# Antibody mutations against a Chloroflexota translational repressor

The target is the cytotoxic translational repressor of a toxin-antitoxin stability system from a Chloroflexota bacterium.

Target sequence: MPSTLQKKDQLRVSTNIEGTPVCIARDAKPERIIRIYQQWHGPTEAHCDSGRTYYKIRTSKGIVCDIYREDMSQTWHIGQIYS

Starting antibody Fv, numbered sequentially along each chain: VH: EVQLVESGAEVKKPGSSVKVSCMASGGTFSKYYFSWVRQAPGQGLEWMGGILPISGIANYAQKFQGRVTITADASTSTVYMELSSLRSEDTAVYYCARENYDEDDYAGDFAMDVWGQGTTVTVSS VL: QSALTQPASLSGSPGQSITISCSGSSSDIFLLAFVSWYQQHPGKAPKLIIYDVDKRPSGVSDRLSGSKSGTTASLTISGLQAEDEADYYCSSYDQNANAVFGGGTKLTVL

The two are predicted to dock like this:
Amino acid sequence: MPSTLQKKDQLRVSTNIEGTPVCIARDAKPERIIRIYQQWHGPTEAHCDSGRTYYKIRTSKGIVCDIYREDMSQTWHIGQIYS
Amino acid sequence: EVQLVESGAEVKKPGSSVKVSCMASGGTFSKYYFSWVRQAPGQGLEWMGGILPISGIANYAQKFQGRVTITADASTSTVYMELSSLRSEDTAVYYCARENYDEDDYAGDFAMDVWGQGTTVTVSS
Amino acid sequence: QSALTQPASLSGSPGQSITISCSGSSSDIFLLAFVSWYQQHPGKAPKLIIYDVDKRPSGVSDRLSGSKSGTTASLTISGLQAEDEADYYCSSYDQNANAVFGGGTKLTVL
Repeated sequence: MPSTLQKKDQLRVSTNIEGTPVCIARDAKPERIIRIYQQWHGPTEAHCDSGRTYYKIRTSKGIVCDIYREDMSQTWHIGQIYS
Repeated sequence: EVQLVESGAEVKKPGSSVKVSCMASGGTFSKYYFSWVRQAPGQGLEWMGGILPISGIANYAQKFQGRVTITADASTSTVYMELSSLRSEDTAVYYCARENYDEDDYAGDFAMDVWGQGTTVTVSS
Repeated sequence: QSALTQPASLSGSPGQSITISCSGSSSDIFLLAFVSWYQQHPGKAPKLIIYDVDKRPSGVSDRLSGSKSGTTASLTISGLQAEDEADYYCSSYDQNANAVFGGGTKLTVL
């Protein structure tokens, strides 16, 4: 089988030089992060941890959610959506 | 309507710093993203960086990283840009600009709909 | 070394239509998400004339229109008038949410 399914639905996040998220895009449309309520580190969900950095944010579109970066892979993901 | 009023022209020596102010009047301030864009004589527009005052989060073009600092003061509705280690190549007009903000519509996002009149900074010995 | 490429100059006669191109790389999906156009007359600040590819702010003439196809955005000015003589910049943002301007196009009305 030569082909593989492409991974999809990773969150795209822009960060400043200090690593602080400033913008997200979920459907190719970027939204500015207007507030970061919390930042914390946590384990991966069920298993031994590669480490995650979490941010609870509000976007310019009024969405309140968690986002997190998998420290090992450098990929971003959306977590709990509260709005 | 919203107006952006920038500080006056500056003449600076190489190696010094300049701090330009941009006061927003006639509207809400904190939720709007503000950019600094410069234009050297006879040249095009060059984005330097911006800030979202409600968060205090700034971002900068790579070219200016380490030399530019952008800050905001919500109590005076004013954004500042400070550029250090000035060179003759920094001679330009420095504009502040405000992006549109609409919670319900993405259409105007990332569009600079209000501009200051520009601040001329001349770097010479 | 802008990621958005515009012709340096264009000219047209009164009453004609002209189109200014703005080409970006398909490898940066943020560069293709929103495109804005700015008009700048000599000695003046830039003015937003098109946002979100094809939308006009209040007070901008319907002679100005925007479009996008593939990796190229376009500004079309129909019925050219002397007042259209200006510099035109396309703009978008990169993958770091940094604004990017094209190099600018000087439009001359002959």

All structures and binding outcomes here are computed predictions, and none has been checked by experiment.

## Round 1: heavy Asp102Tyr

What does heavy Asp102Tyr do in CDR-H3?

The modelled interaction gets weaker, so the starting antibody remains the working design. The aspartate only grazes target Lys61, and the variant cannot be placed reliably on the target. Losing a negative charge near that lysine may be the cost.

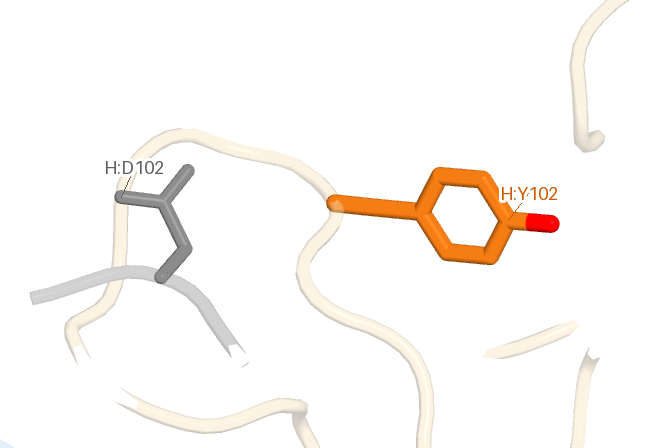
Heavy Asp102Tyr overlaid on the earlier pose, with the old side chain gray and the new one orange; target residues, blue elsewhere, are too distant to appear. In every panel, a dashed line is a polar contact in that particular model; the discussion ignores those that don't recur across predictions.

## Round 2: heavy Leu52Tyr

How does heavy Leu52Tyr fare in CDR-H2?

Predicted affinity is about the same, and leucine stays. Leucine rests against target Ile34, while tyrosine also reaches Arg32 and Ile33. Hydrogen bonds appear from the heavy Ala58 backbone to target Asn16 and from heavy Asp109 to target Ser60, yet these additions bring no clear benefit.

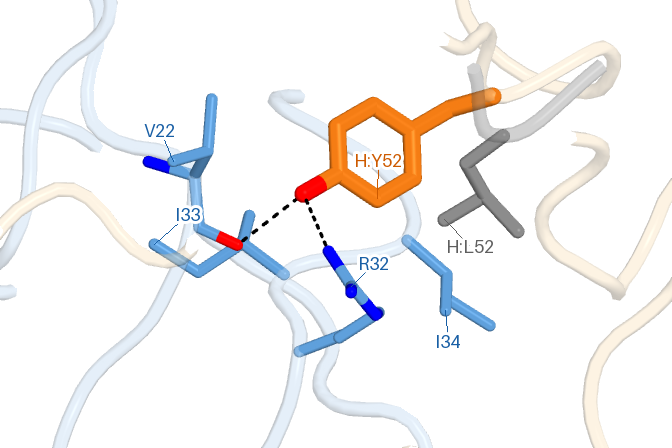
Heavy Leu52Tyr beside target Val22, Arg32, Ile33 and Ile34.

## Round 3: heavy Tyr106His

What follows when heavy Tyr106His puts a smaller ring in CDR-H3?

The modelled interaction holds steady, and the mutation is not kept. Tyrosine lies against target Lys29, Glu31 and Lys61, whereas histidine retains only Lys61. A new hydrogen bond from heavy Tyr101 to the target Ser60 backbone may compensate.

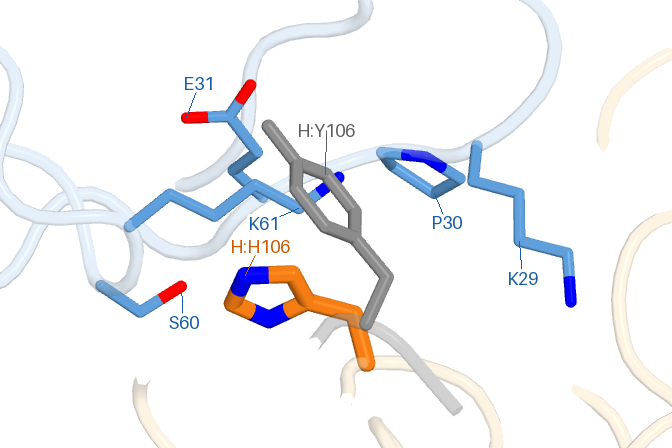
Heavy Tyr106His with target Lys29, Pro30, Glu31, Ser60 and Lys61.

## Round 4: heavy Ile57Lys

Heavy Ile57Lys adds a charge to CDR-H2, with what result?

It is expected to reduce affinity and is dropped. Isoleucine makes a hydrophobic contact with target Val22, which a charged lysine probably suits less well. The variant's own contacts are uncertain.

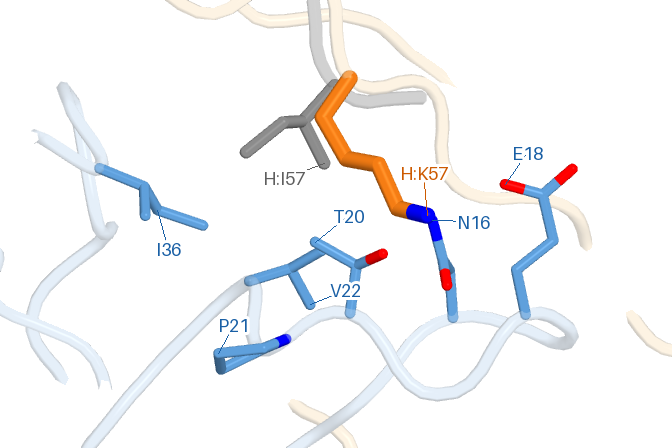
Heavy Ile57Lys overlaid on the earlier pose, near target Asn16, Glu18, Val22 and Ile36.

## Round 5: heavy Ile54Arg

What is the effect of heavy Ile54Arg in the same loop?

Predicted binding weakens, so isoleucine stays. It sits against target Ile34, and no dependable arrangement emerges with arginine. The mutation plausibly spoils a hydrophobic pairing while bringing positive charge near target Arg35.

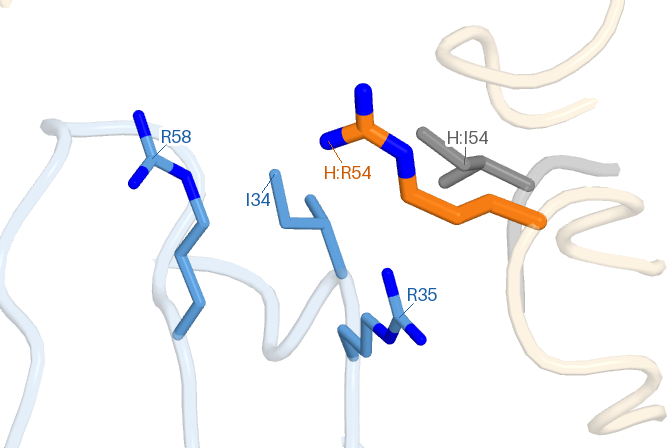
Heavy Ile54Arg with target Ile34, Arg35 and Arg58.

## Round 6: heavy Asp105His + Tyr106Pro

How does CDR-H3 respond to heavy Asp105His + Tyr106Pro?

The modelled interaction gets weaker, and neither mutation is kept. The aspartate brushes target Lys61, and the tyrosine meets target Lys29, Glu31 and Lys61. Lost charge or a proline-constrained backbone could be responsible, but the variant's placement is unclear and this round cannot separate them.

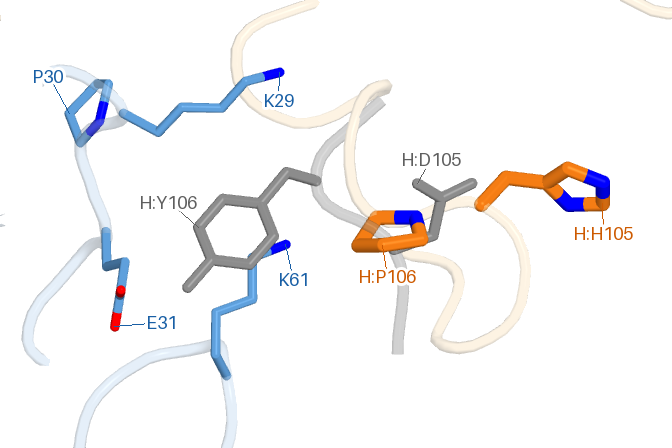
Heavy Asp105His + Tyr106Pro overlaid on the earlier pose, with target Lys29, Pro30, Glu31 and Lys61.

## Round 7: heavy Ile54Trp + Glu99Ser

What comes of changing CDR-H2 and CDR-H3 together with heavy Ile54Trp + Glu99Ser?

The pair is expected to reduce affinity and is set aside. The isoleucine contacts target Ile34, and the glutamate forms a salt bridge with target Arg32. Tryptophan may be too bulky, and serine cannot supply the charge. With no trustworthy structure, either or both could be at fault.

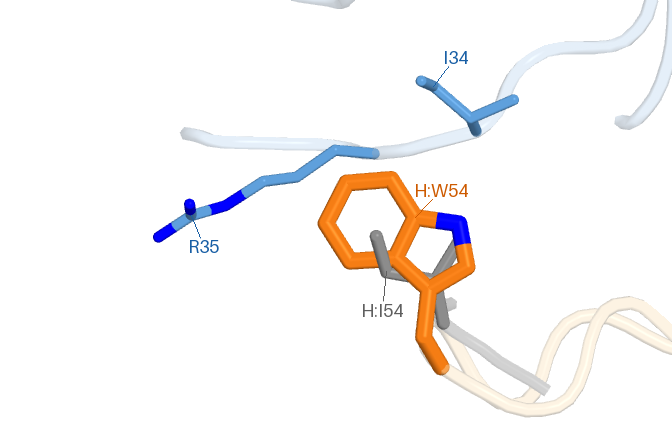
Heavy Ile54Trp overlaid on the earlier pose, beside target Ile34 and Arg35.

## Round 8: light Ala97Ser

What happens when light Ala97Ser adds a hydroxyl to CDR-L3?

Computed affinity falls, and alanine remains. It touches target Cys23 and hydrogen-bonds through its backbone to target Ser14. Serine could make the same backbone bond, so its polarity may be the problem, although the variant's position is unresolved.

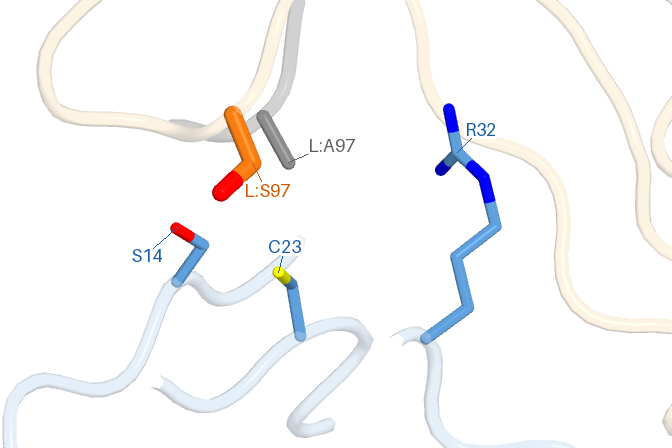
Light Ala97Ser overlaid on the earlier pose, with target Ser14, Cys23 and Arg32.

## Round 9: light Asp52Trp

How does light Asp52Trp fare in CDR-L2?

The modelled interaction gets stronger, and this variant becomes the working design. The aspartate's salt bridge to target Lys29 disappears, and tryptophan finds no lasting partner. Light Phe34 also loses target Lys29, and light Ala97 loses target Cys23, while heavy Tyr101 gains a hydrogen bond to the target Ser60 backbone. These contacts do not readily explain the improvement.

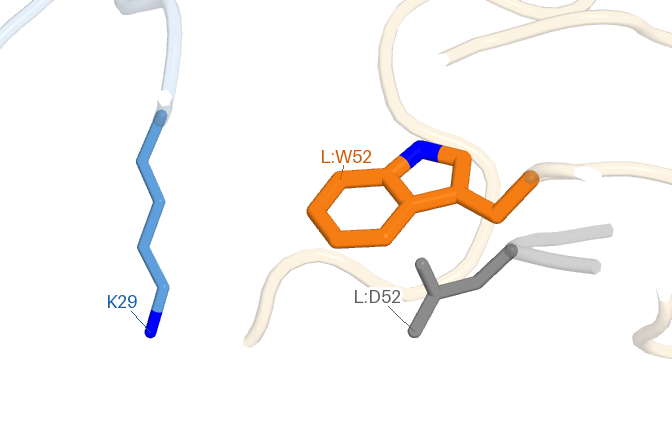
Light Asp52Trp near target Lys29.

## Round 10: heavy Leu52Phe + Asp102Thr

What does heavy Leu52Phe + Asp102Thr do to the working design?

Predicted affinity drops, and both mutations are discarded. Beforehand, the leucine meets target Ile34 and the aspartate's backbone hydrogen-bonds to target Lys61; afterwards, the arrangement is uncertain. Rounds 1 and 2 cast more suspicion on losing the aspartate, but neither of these mutations is tested alone.

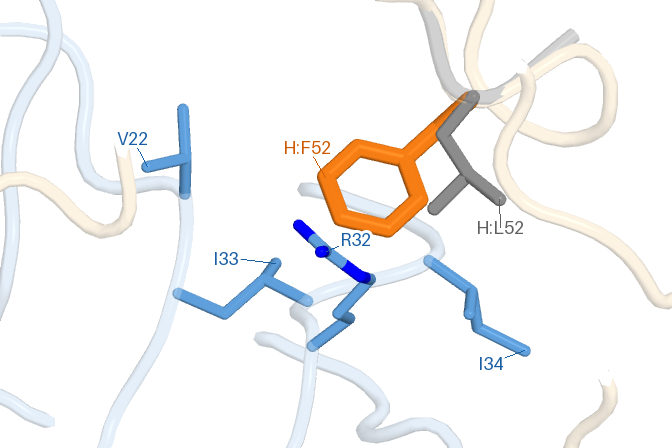
Heavy Leu52Phe overlaid on the earlier pose, with target Val22, Arg32, Ile33 and Ile34.

## Round 11: heavy Asp105His

What does heavy Asp105His do by itself?

The modelled interaction gets much weaker, so aspartate stays. In the working design its backbone hydrogen-bonds to target Lys61, whereas the histidine variant has no reliable placement. The acidic side chain may help shape CDR-H3 or attract that lysine.

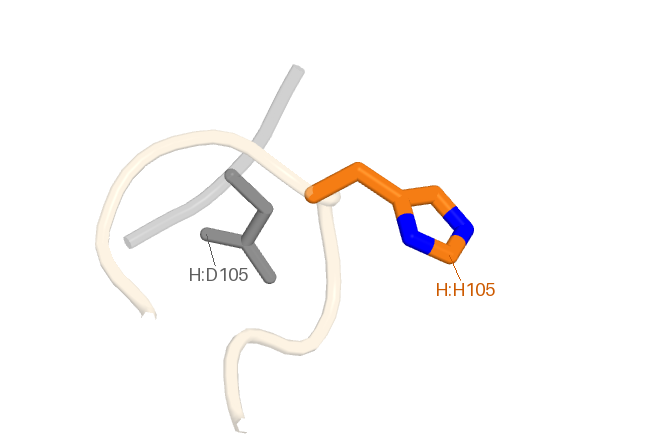
Heavy Asp105His, with no target residue near enough to draw.

## Round 12: light Asn98Arg

Light Asn98Arg brings a long, basic side chain to CDR-L3, with what effect?

It is expected to enhance affinity and joins the working design. Asparagine has no consistent target contact, and arginine only skims target Ile17. Elsewhere, heavy Ile57 settles against target Thr20 and heavy Asn59 against target Asn16, so the benefit may be indirect.

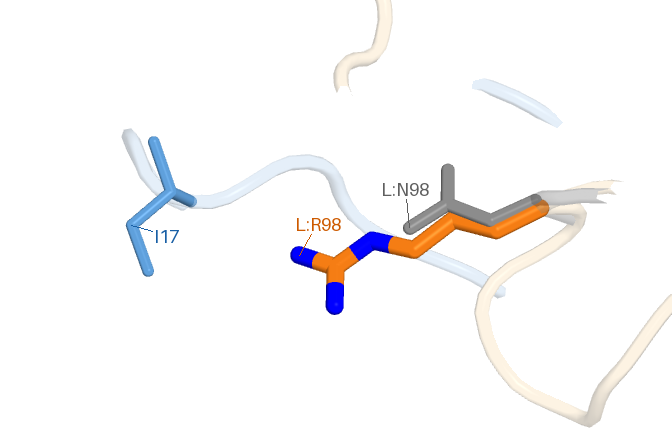
Light Asn98Arg near target Ile17.

## Round 13: heavy Tyr106Pro

How does heavy Tyr106Pro fare as a single mutation?

Modelled binding weakens, and tyrosine is retained. Its ring leans on target Lys61, which proline hardly reaches, and heavy Ile57 loses target Thr20. Since histidine is tolerated in round 3, this position may need reach toward the lysine or a backbone free of proline's constraint.

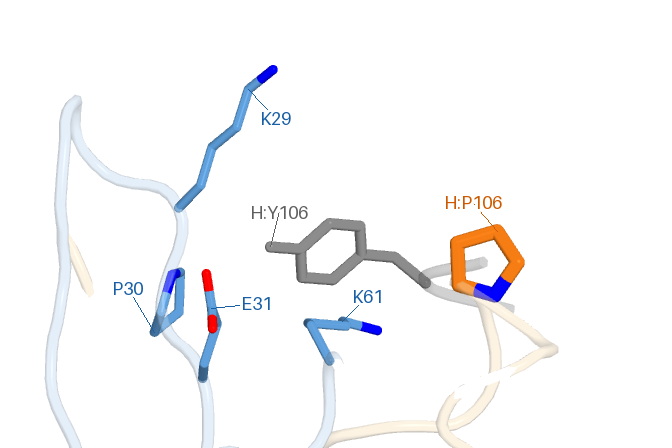
Heavy Tyr106Pro with target Lys29, Pro30, Glu31 and Lys61.

## Round 14: heavy Leu52Ile + Ala58Thr

What follows when heavy Leu52Ile + Ala58Thr places beta-branched residues in CDR-H2?

The modelled interaction gets stronger, and both are carried forward. Heavy residue 52 still contacts target Ile34, and the backbone of heavy residue 58 still bonds to target Asn16. Heavy Ser55 gains a hydrogen bond to the target Ile34 backbone, while heavy Ile57 leaves target Thr20. The loop may be seated better, but neither mutation can be credited alone.

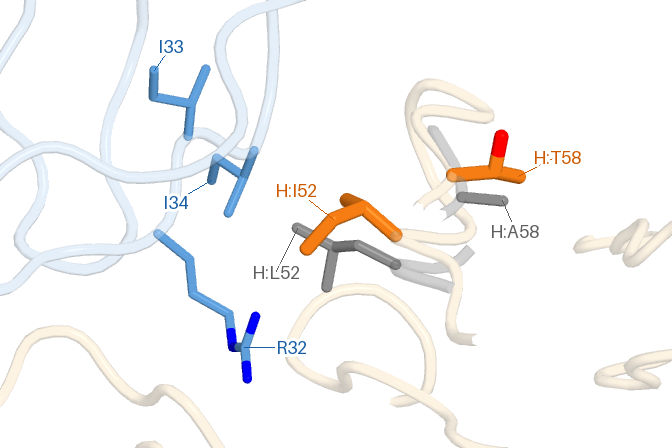
Heavy Leu52Ile + Ala58Thr with target Arg32, Ile33 and Ile34.

## Round 15: heavy Lys31Asn

What is the result of heavy Lys31Asn in CDR-H1?

Expected affinity is essentially unchanged, and the working design keeps lysine. That lysine has no stable target partner, while asparagine rests against target Ile34. A small polar group may gain little from this hydrophobic neighbor.

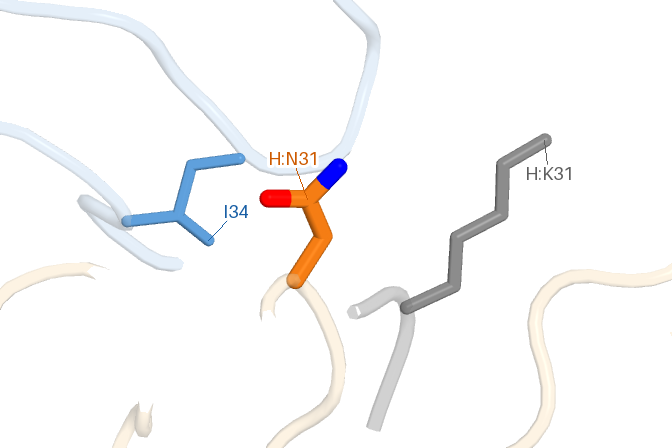
Heavy Lys31Asn beside target Ile34.

## Round 16: heavy Phe110Val

How does heavy Phe110Val play out in CDR-H3?

It is expected to reduce affinity sharply and is rejected. Phenylalanine nestles against target Cys23, Pro30 and Arg32, whereas valine, apparently too short, holds none of them. The salt bridge from heavy Asp109 to target Lys61 also goes. Heavy Ala107 now touches that lysine and light Asn96 hydrogen-bonds to the target Thr15 backbone, but these gains do not compensate.

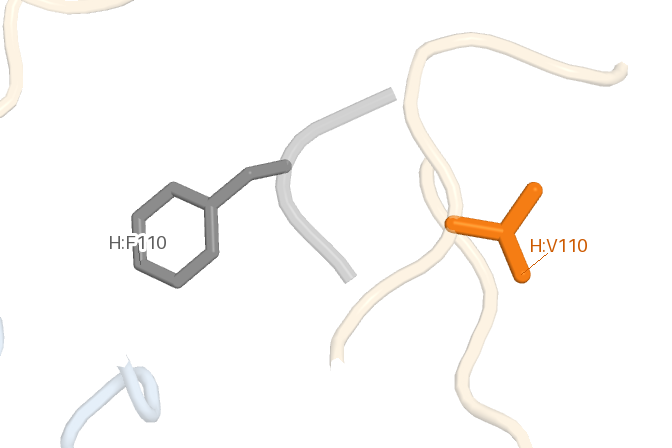
Heavy Phe110Val, with the earlier binder overlaid on the new pose and no target residue near enough to draw.

## Round 17: heavy Glu103Tyr

What happens when heavy Glu103Tyr trades a CDR-H3 acid for a ring?

The modelled interaction stays about level, and glutamate remains. It lightly touches target Ser60 and Lys61, and tyrosine only grazes the latter, suggesting a peripheral position.

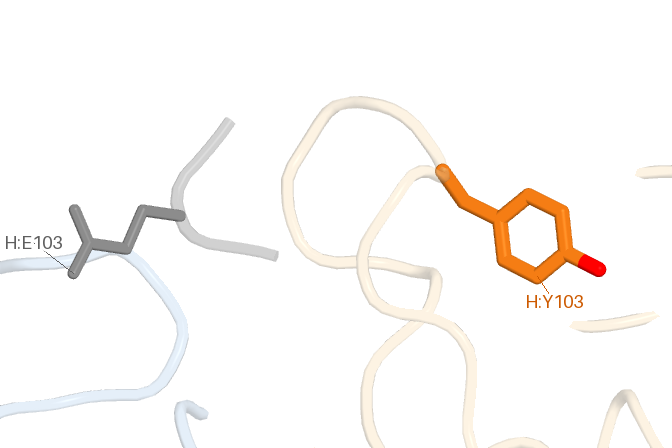
Heavy Glu103Tyr, with the earlier binder overlaid on the new pose and no target residue within drawing range.

## The resulting design

The best design of the series comes from round 14 and carries heavy Leu52Ile + Ala58Thr and light Asp52Trp + Asn98Arg. Its modelled interaction is far stronger than the starting antibody's, and its interface is predicted with confidence.

Final sequence: VH: EVQLVESGAEVKKPGSSVKVSCMASGGTFSKYYFSWVRQAPGQGLEWMGGIIPISGITNYAQKFQGRVTITADASTSTVYMELSSLRSEDTAVYYCARENYDEDDYAGDFAMDVWGQGTTVTVSS VL: QSALTQPASLSGSPGQSITISCSGSSSDIFLLAFVSWYQQHPGKAPKLIIYWVDKRPSGVSDRLSGSKSGTTASLTISGLQAEDEADYYCSSYDQNARAVFGGGTKLTVL

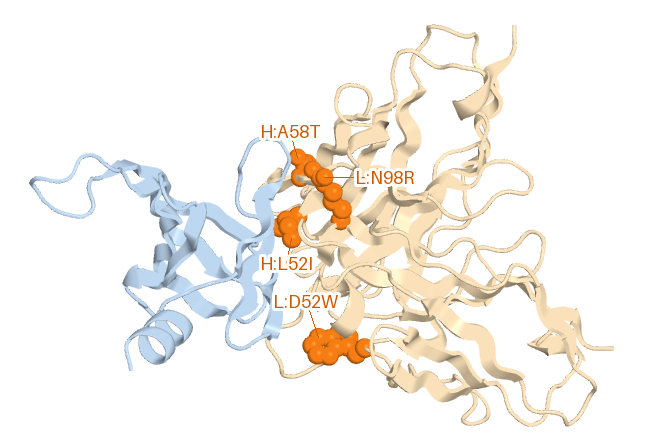
The final complex, with the target pale blue, the binder pale orange and side chains that differ from the start as orange spheres.

## What this target wants from a binder

The predictions favor a hydrophobic CDR-H2 against target residues 33 to 36. Heavy Ile52 and Ile54 cover target Ile34, and heavy Ile57 meets target Ile33, Arg35 and Ile36. Hydrogen bonds involving backbone atoms link heavy Ile54, Ser55 and Thr58 to target Arg35, Ile34 and Asn16, respectively, and light Gln95 to target Ser14.

In CDR-H3, they favor a large aromatic at heavy 110 against target Cys23, Pro30 and Arg32, with heavy Glu99 and Asp109 pairing with target Arg32 and Lys61. They also favor keeping aspartate at heavy 102 and especially 105. Light Trp52 and Arg98 are preferred despite making little direct contact.

The changes to avoid, by these predictions, are positive charge at heavy 54 or 57, proline at heavy 106, a small side chain at heavy 110 and serine at light 97.